# Mutating a nanobody against TsaE

The target is the tRNA threonylcarbamoyladenosine biosynthesis protein TsaE from Bacillota.

Target sequence: MNKLVIKNEQETKEFGLKLADRLRPGSLVALIGDLGTGKTALTKYIAQGLGIQEAITSPTFTIVQEYHQGRLPLYHFDVYRVSDPDELFEIGYEEYFFGQGVSVVEWADLILELLPEEAIVIRIAYGSQEGERIYDIEGLEAAE

Starting nanobody, numbered sequentially along the chain: EVQLVESGGGLVQAGGSLRLSCVASGIDFDLYVMAWYRQPPGNERDWVATITDENIYYADSVKGRFTVSRDNAKNTLYLQMNSLEPEDTATYYCWDIYRDIWGQGTLVTVSS

Folding the sequences together gives this model.
């Protein structure tokens, strides 16, 4: 487990861009954190690193939004409102999670048992200073 | 301040080659994430290639024909385009992904 201090929006951007360069077909990034901790902001920078220019908004009602303009398809999930696992089966979540694109899943702690074993899990908490976040990262090797 | 200027476009017959350049000015060219995009006439911009510190990625439609490189001493990103086909006709743009800055583009026309 690696803890990383993210001091501001610029560092969120730098992290998201570097993370995007680590993603391959079938990668899944699980984002876990309370409302307002910046899950969608990080998703925006991951998408930008993949070369996606469209505005990124959380798909709270549709559960998933697809983006195809970058080097890999991006499947952005928001599972906050999912109360019945049949909703995920109805949209065919397995084709996304185990497919050839990149999945970014907000509120992923609600569905941890459905995630691939190799998922990158990022737990985002508020830090001690204004604008600061703490990332607790699993499933991502240090770049060396 | 930071500007990207593409050059090297032009008219070429099918099967020919061109080398595009993207020169960065206004800052040191030590950026690790740059990309090439193209916009065919009347269509949306399509991703062509991305270069990072560690990797180079290509769209399937250009893999094997196009090569990206960079020369940090000259603050220049290159796109070598070989075996050009009419469907490669487009305005080609470079993108500094980190700074979110686009060049103005250079037109490539491939005639049959």
């Amino acid at each position: 487990m690696n803890k990383l201090v993210i001091k501001n929006e610029q560092e969120t951007k730098e992290f998201g861009l570097k993370l995007a360069d680590r993603l391959r077909p079938g990668s899944l990034v699980a984002l876990i954190g309370d409302l307002g901790t910046g899950k969608t902001a990080l998703t925006k920078y991951i998408a930008q690193g993949l070369g996606i220019q469209e505005a990124i908004t959380s798909p709270t009602f549709t559960i998933v939004q697809e983006y195809h303009q970058g080097r890999l398809p991006l499947y952005h999930f928001d599972v906050y409102r999912v109360s019945d696992p049949d909703e995920l089966f109805e949209i065919g979540y397995e084709e996304y999670f185990f497919g050839q694109g990149v999945s970014v899943v907000e509120w992923a702690d609600l569905i941890l048992e459905l995630l691939p074993e190799e998922a990158i899990v990022i737990r985002i908490a508020y830090g001690s200073q204004e604008g600061e976040r703490i990332y607790d990262i699993e499933g991502l090797e240090a770049a060396e | 301040e930071v500007q990207l200027v593409e050059s090297g476009g032009g008219l070429v017959q099918a099967g020919g080659s061109l080398r595009l350049s993207c020169v960065a000015s206004g800052i040191d060219f030590d950026l690790y994430v740059m990309a090439w995009y193209r916009q065919p006439p009347g269509n949306e911009r399509d991703w062509v290639a991305t270069i990072t510190d560690e990797n180079i990625y290509y769209a399937d439609s250009v893999k094997g024909r196009f090569t990206v490189s960079r020369d940090n001493a000259k603050n220049t990103l290159y796109l070598q385009m070989n075996s050009l086909e009419p469907e490669d006709t487009a305005t080609y743009y470079c993108w500094d992904i980190y700074r979110d800055i686009w060049g103005q583009g250079t037109l490539v026309t491939v005639s049959s």

Every structure and outcome here reflects a computed prediction of the interface, not a laboratory measurement.

## Asp53 to Gly

Mutating the nanobody's Asp53 to Gly, in CDR2, gives a design that ranks far lower than the start. The aspartate only grazes the target's Lys18, yet with glycine the nanobody cannot be placed reliably on the target. So faint a contact does not explain the loss, though glycine may make the loop too flexible. The starting design remains the incumbent.

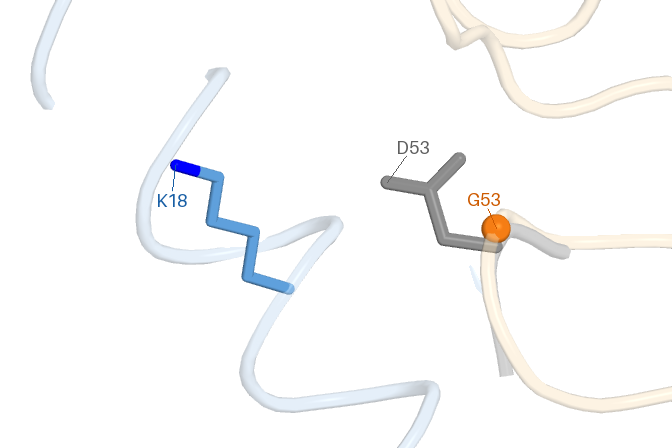
Asp53 to Gly beside the target's Lys18, with the old side chain in gray, the new residue in orange and the target in blue. These views use one predicted model apiece and draw its polar contacts as dashes; the text counts only contacts that most of the models share.

## Val33 to Leu and Glu54 to Thr

With Val33 to Leu in CDR1 and Glu54 to Thr in CDR2, the nanobody is predicted to bind better. Val33 has no consistent contact, whereas the longer leucine reaches the target's Leu17. Glu54 holds a negative charge near the target's Asp21, and threonine replaces that likely repulsion with a hydrogen bond.

Either mutation could account for the gain, which comes even though the nanobody's Asp53 now lies near the like charge of target Asp21 and its Trp95 stops resting on target Gln48. Both mutations are carried forward.

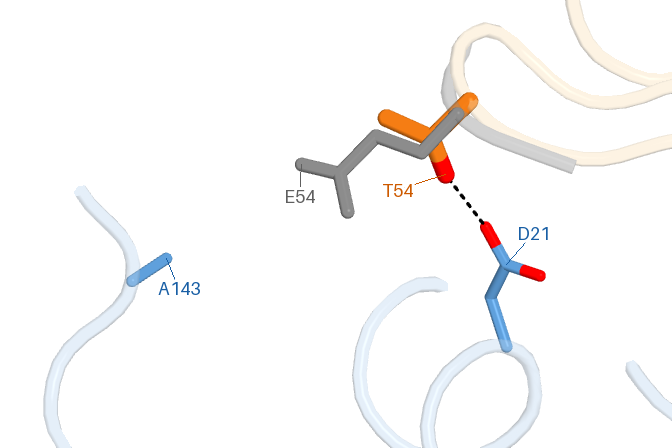
Glu54 to Thr, shown with the target's Asp21 and Ala143.

## Tyr57 to Arg

Changing Tyr57 to Arg in CDR2 drops the design far below the incumbent. The tyrosine hydrogen-bonds to the backbone and side chain of target Asp21 and lies against target Arg71. With arginine, no dependable binding arrangement emerges. Although arginine could in principle pair with the aspartate, it removes the aromatic ring and may be repelled by the target's Arg71.

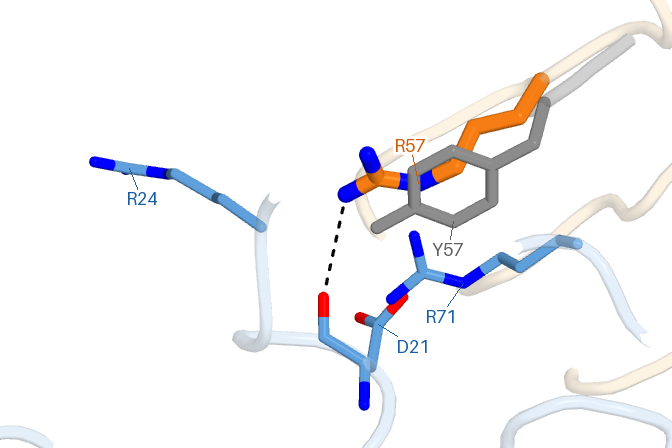
Tyr57 to Arg among the target's Asp21, Arg24 and Arg71.

## Asp53 to Ala and Tyr57 to Met

A design combining Asp53 to Ala and Tyr57 to Met, both in CDR2, ranks far lower. Alanine removes a negative charge near target Asp21, but methionine has neither the hydroxyl that bonds to that residue nor the ring that meets target Arg71. The nanobody's placement becomes uncertain, and the effects of the two mutations cannot be separated.

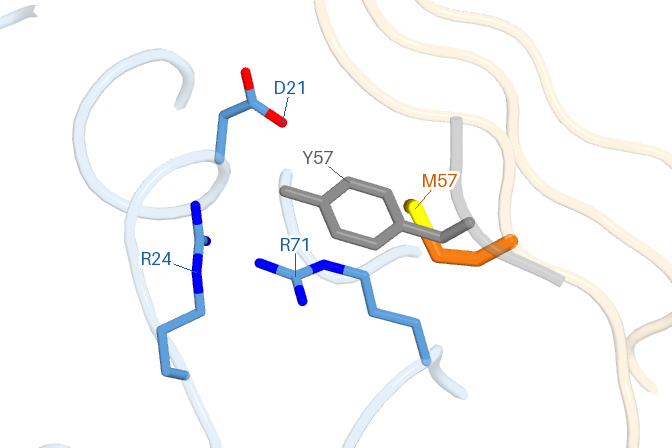
Tyr57 to Met, with target residues Asp21, Arg24 and Arg71.

## Leu33 to Ile and Tyr98 to Thr

Predicted binding is worse after Leu33 to Ile in CDR1 and Tyr98 to Thr in CDR3. Isoleucine keeps the contact with target Leu17, so the visible change is at position 98. There, tyrosine hydrogen-bonds to the target's Gln10 and Glu14 and lies along Glu14 and Leu17 on a helix. Threonine retains only the backbone hydrogen bond to target Lys13. It is probably too short to span this surface, although a cost from isoleucine cannot be excluded.

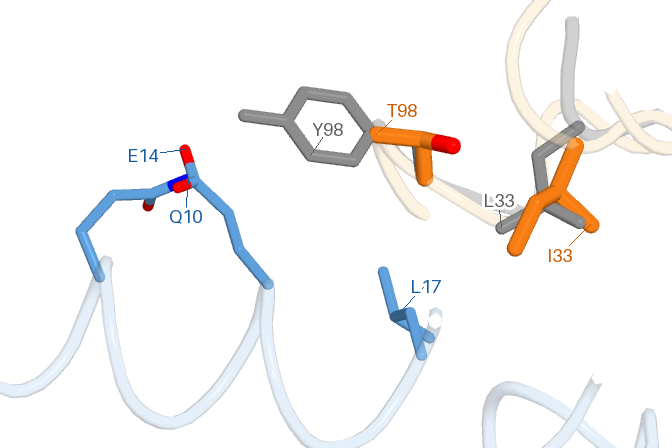
Tyr98 to Thr and Leu33 to Ile, with the target's Gln10, Glu14 and Leu17.

## Ile56 to Leu and Tyr57 to Trp

The neighboring CDR2 mutations Ile56 to Leu and Tyr57 to Trp yield a design that ranks higher. Position 56 makes no lasting contact with either side chain. Tryptophan gives up tyrosine's bond to the backbone of target Asp21, keeps one to its side chain, and rests against target Arg24 as well as Arg71. The nanobody's Asn55 also settles against that aspartate.

A broad aromatic ring suits the flat, positively charged ends of arginines, which may explain the gain, though Leu56 could help indirectly. The new incumbent carries both mutations.

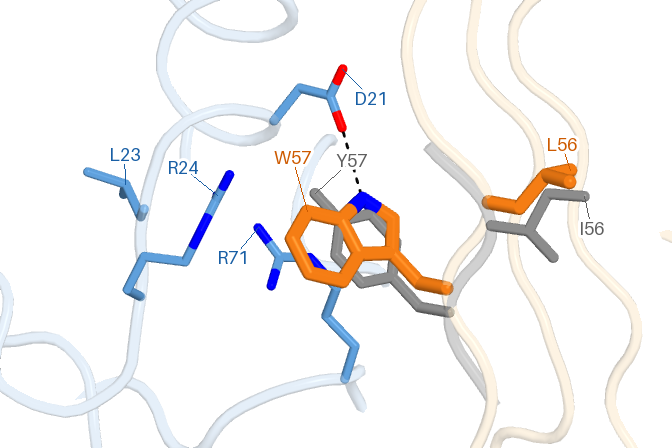
Tyr57 to Trp and Ile56 to Leu, with the target's Asp21, Leu23, Arg24 and Arg71.

## Trp95 to Gln and Ile97 to Leu

Pairing Trp95 to Gln with Ile97 to Leu in CDR3 lowers the ranking. Trp95 covers the target's Gly51 and Gln53, while glutamine finds no stable partner. Leucine preserves the backbone hydrogen bond to target Gln48 but loses isoleucine's packing there. The nanobody's Tyr98 gains contact with target Glu14, apparently too little to offset the lost packing.

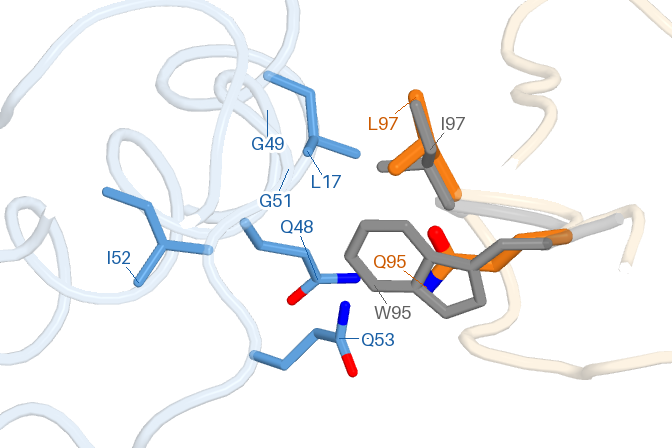
Ile97 to Leu and Trp95 to Gln, with target residues including Gln48, Gly51 and Gln53.

## Thr52 to Trp and Tyr98 to Pro

The design with Thr52 to Trp in CDR2 and Tyr98 to Pro in CDR3 is predicted to bind far worse. It has no trustworthy docked position, so only the old contacts offer clues. Thr52 sits against target Asp21 and hydrogen-bonds to it, in a space that may not admit tryptophan. Proline lacks both the hydroxyl with which Tyr98 reaches target Gln10 and Glu14 and its aromatic ring, and it also constrains the backbone. Either mutation could be damaging.

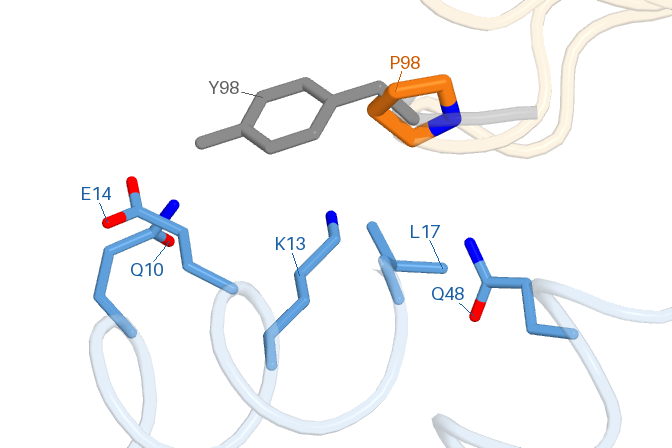
Tyr98 to Pro, overlaid on the incumbent's pose, with the target's Gln10, Lys13, Glu14, Leu17 and Gln48.

## Ile97 to Gly

On its own, Ile97 to Gly in CDR3 ranks higher than the incumbent. Side-chain packing against target Gln48 disappears, but the backbone hydrogen bond to it survives. Elsewhere, the nanobody's Leu33 comes against target Gly49, and its Trp57 loses the hydrogen bond to target Asp21.

The backbone therefore seems to be the useful part of position 97, and removing the side chain may let the surrounding loops fit the helix more comfortably. Gly97 is carried forward.

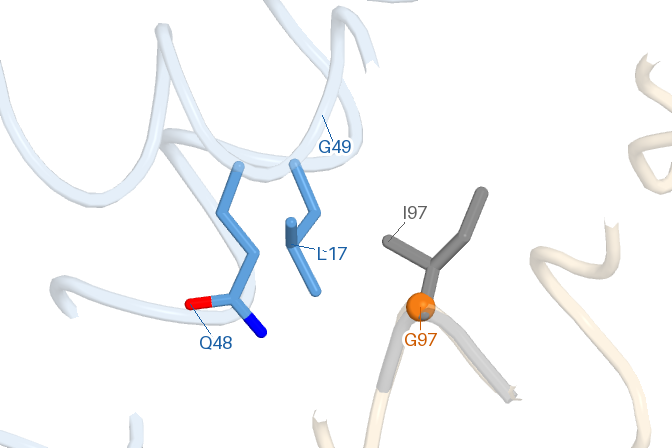
Ile97 to Gly near the target's Leu17, Gln48 and Gly49.

## Leu33 to Lys and Thr54 to Asp

Introducing Leu33 to Lys in CDR1 and Thr54 to Asp in CDR2 sends the ranking far lower. Lysine maintains contact with target Gly49 and forms a salt bridge with target Asp21, but Asp54 loses threonine's hydrogen bond to that residue. The whole nanobody shifts: its Thr52 parts from target Asp21, and its framework Tyr37 loses a hydrogen bond to target Gln53. A new salt bridge appears to be poor compensation for a disrupted hydrogen-bond network.

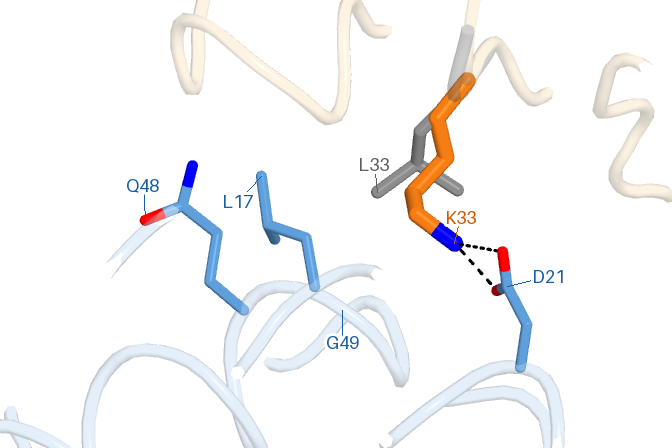
Leu33 to Lys, with the target's Leu17, Asp21, Gln48 and Gly49.

## Trp57 to Tyr and Tyr98 to Leu

Far worse binding is predicted for Trp57 to Tyr in CDR2 together with Tyr98 to Leu in CDR3. Tyr57 restores hydrogen bonds to target Asp21 and still meets target Arg71. Leu98 keeps only the backbone bond to target Lys13, losing the hydrogen bonds to the target's Gln10 and Glu14 and the packing on its Lys13 and Leu17. This echoes the threonine design and points to position 98, though neither mutation is tested alone.

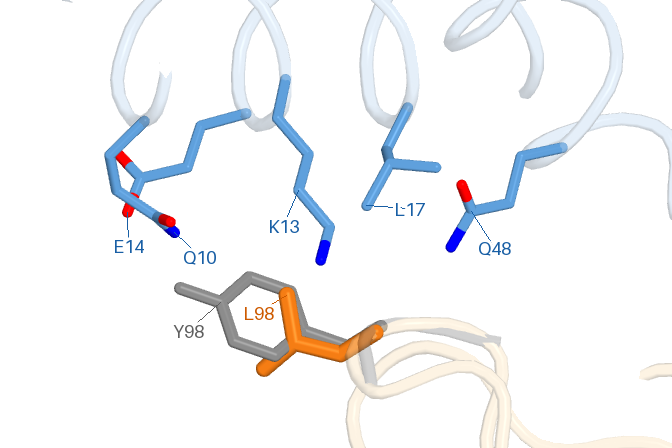
Tyr98 to Leu, with the target's Gln10, Lys13, Glu14, Leu17 and Gln48.

## Asp53 to Asn and Trp95 to Ile

When Asp53 to Asn in CDR2 accompanies Trp95 to Ile in CDR3, the design ranks far lower. In the incumbent, Asp53 merely brushes target Lys18, while Trp95 spreads across the target's Gln48, Gly51 and Gln53. The mutant has no well-defined position on the target. Isoleucine probably cannot cover the same area, but the change at position 53 may matter too, given the result with glycine there.

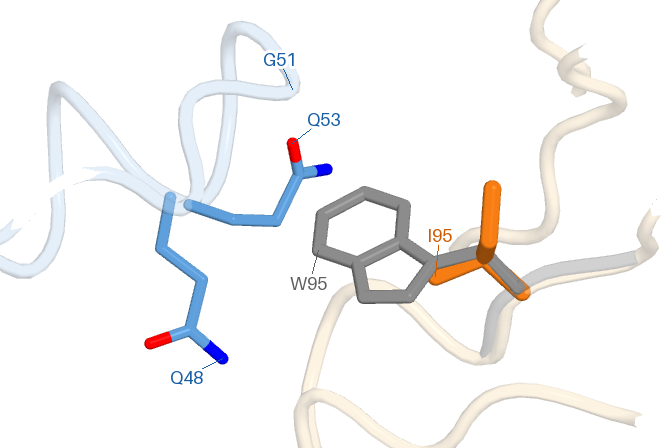
Trp95 to Ile, superimposed on the incumbent's pose, with the target's Gln48, Gly51 and Gln53.

## Thr52 to Ile

The single CDR2 mutation Thr52 to Ile makes predicted binding far worse. Threonine both touches and hydrogen-bonds to target Asp21, and with isoleucine the complex is no longer predicted with confidence. Both side chains are branched, but isoleucine is larger and has no hydroxyl. This suggests that the site needs a small polar residue, in keeping with the earlier tryptophan design.

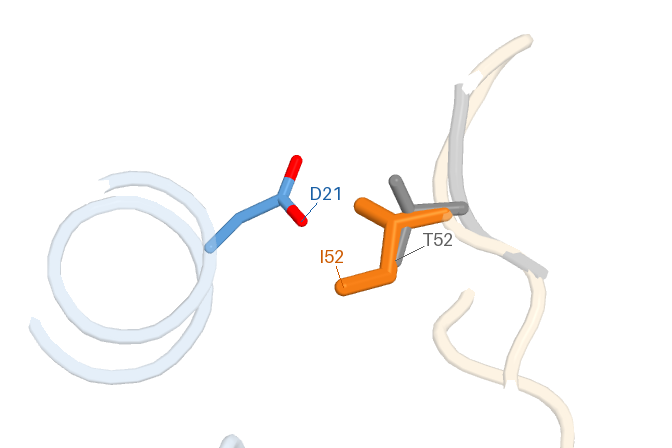
Thr52 to Ile, placed on the incumbent's pose, beside the target's Asp21.

## Thr54 to Asn and Asp100 to Phe

Combining Thr54 to Asn in CDR2 with Asp100 to Phe in CDR3 puts the design far below the incumbent. Asparagine makes only glancing contact with target Asp21, where threonine forms a hydrogen bond. Phenylalanine lies against the target's Gln48 and Gln53, which Asp100 hardly reaches, but the nanobody's Trp95 loses its own contact with that Gln53. The added ring may compete with existing packing while CDR2 loosens.

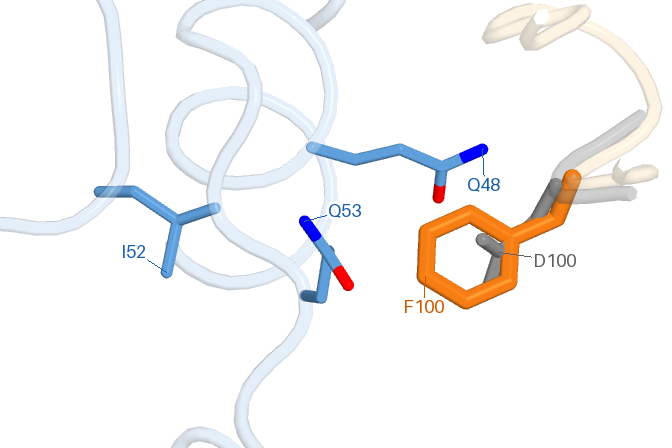
Asp100 to Phe, with the target's Gln48, Ile52 and Gln53.

## Trp57 to Glu

Mutating Trp57 to Glu in CDR2 produces a far lower ranking. The tryptophan's ring rests on target Arg71, and the glutamate design cannot be positioned with any certainty. Glutamate might complement the arginine's charge, but it offers no flat aromatic surface and could be repelled by the target's nearby Asp21.

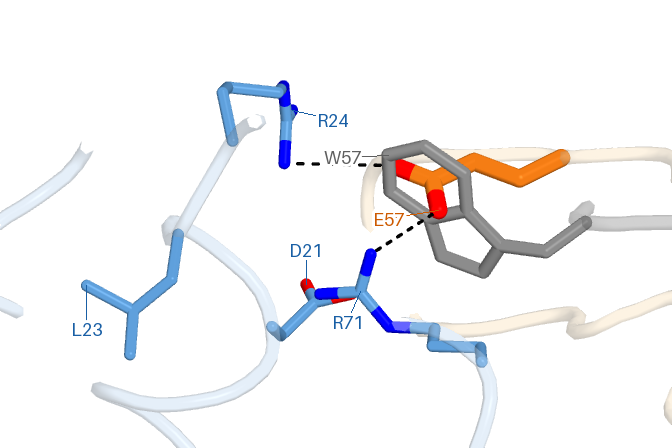
Trp57 to Glu among the target's Asp21, Leu23, Arg24 and Arg71.

## The resulting design

The best design carries Val33 to Leu, Glu54 to Thr, Ile56 to Leu, Tyr57 to Trp and Ile97 to Gly. It ranks far higher than the start, and its interface is predicted with confidence.

Final sequence: EVQLVESGGGLVQAGGSLRLSCVASGIDFDLYLMAWYRQPPGNERDWVATITDTNLWYADSVKGRFTVSRDNAKNTLYLQMNSLEPEDTATYYCWDGYRDIWGQGTLVTVSS

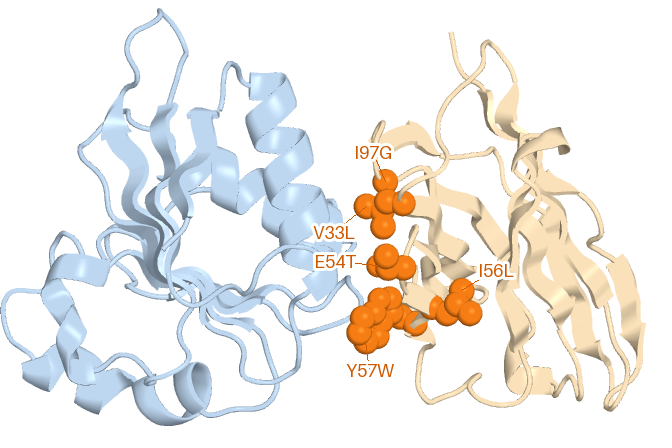
The final complex, with the target in pale blue, the nanobody in pale orange and the side chains that differ from the start as orange spheres.

## What TsaE wants from a binder

Around the target's Asp21, the predictions favor compact, neutral hydrogen-bonding residues, supplied by the nanobody's Thr52, Thr54 and Asn55. The evidence is most direct for Thr52.

They also favor aromatic side chains across the rest of the site. The nanobody's Trp57 meets target Arg71, its Trp95 covers target Gln48, Gly51 and Gln53, and its Tyr98 lies along the target helix, bonding to Gln10 and Glu14. The framework's Tyr37, Trp47 and Trp102 add contacts but remain untested. Near the target's Gln48 and Gly49, the preferred combination is leucine at nanobody position 33 and glycine at 97.

The predictions argue against bulk at nanobody position 52, negative charge at 54 and nonaromatic residues at 57, 95 or 98, although several of these lessons rest on paired mutations. They also favor keeping the nanobody's Asp53 despite its sparse contacts, and avoiding new salt bridges or packing that come at the expense of the hydrogen bonds around the target's Asp21.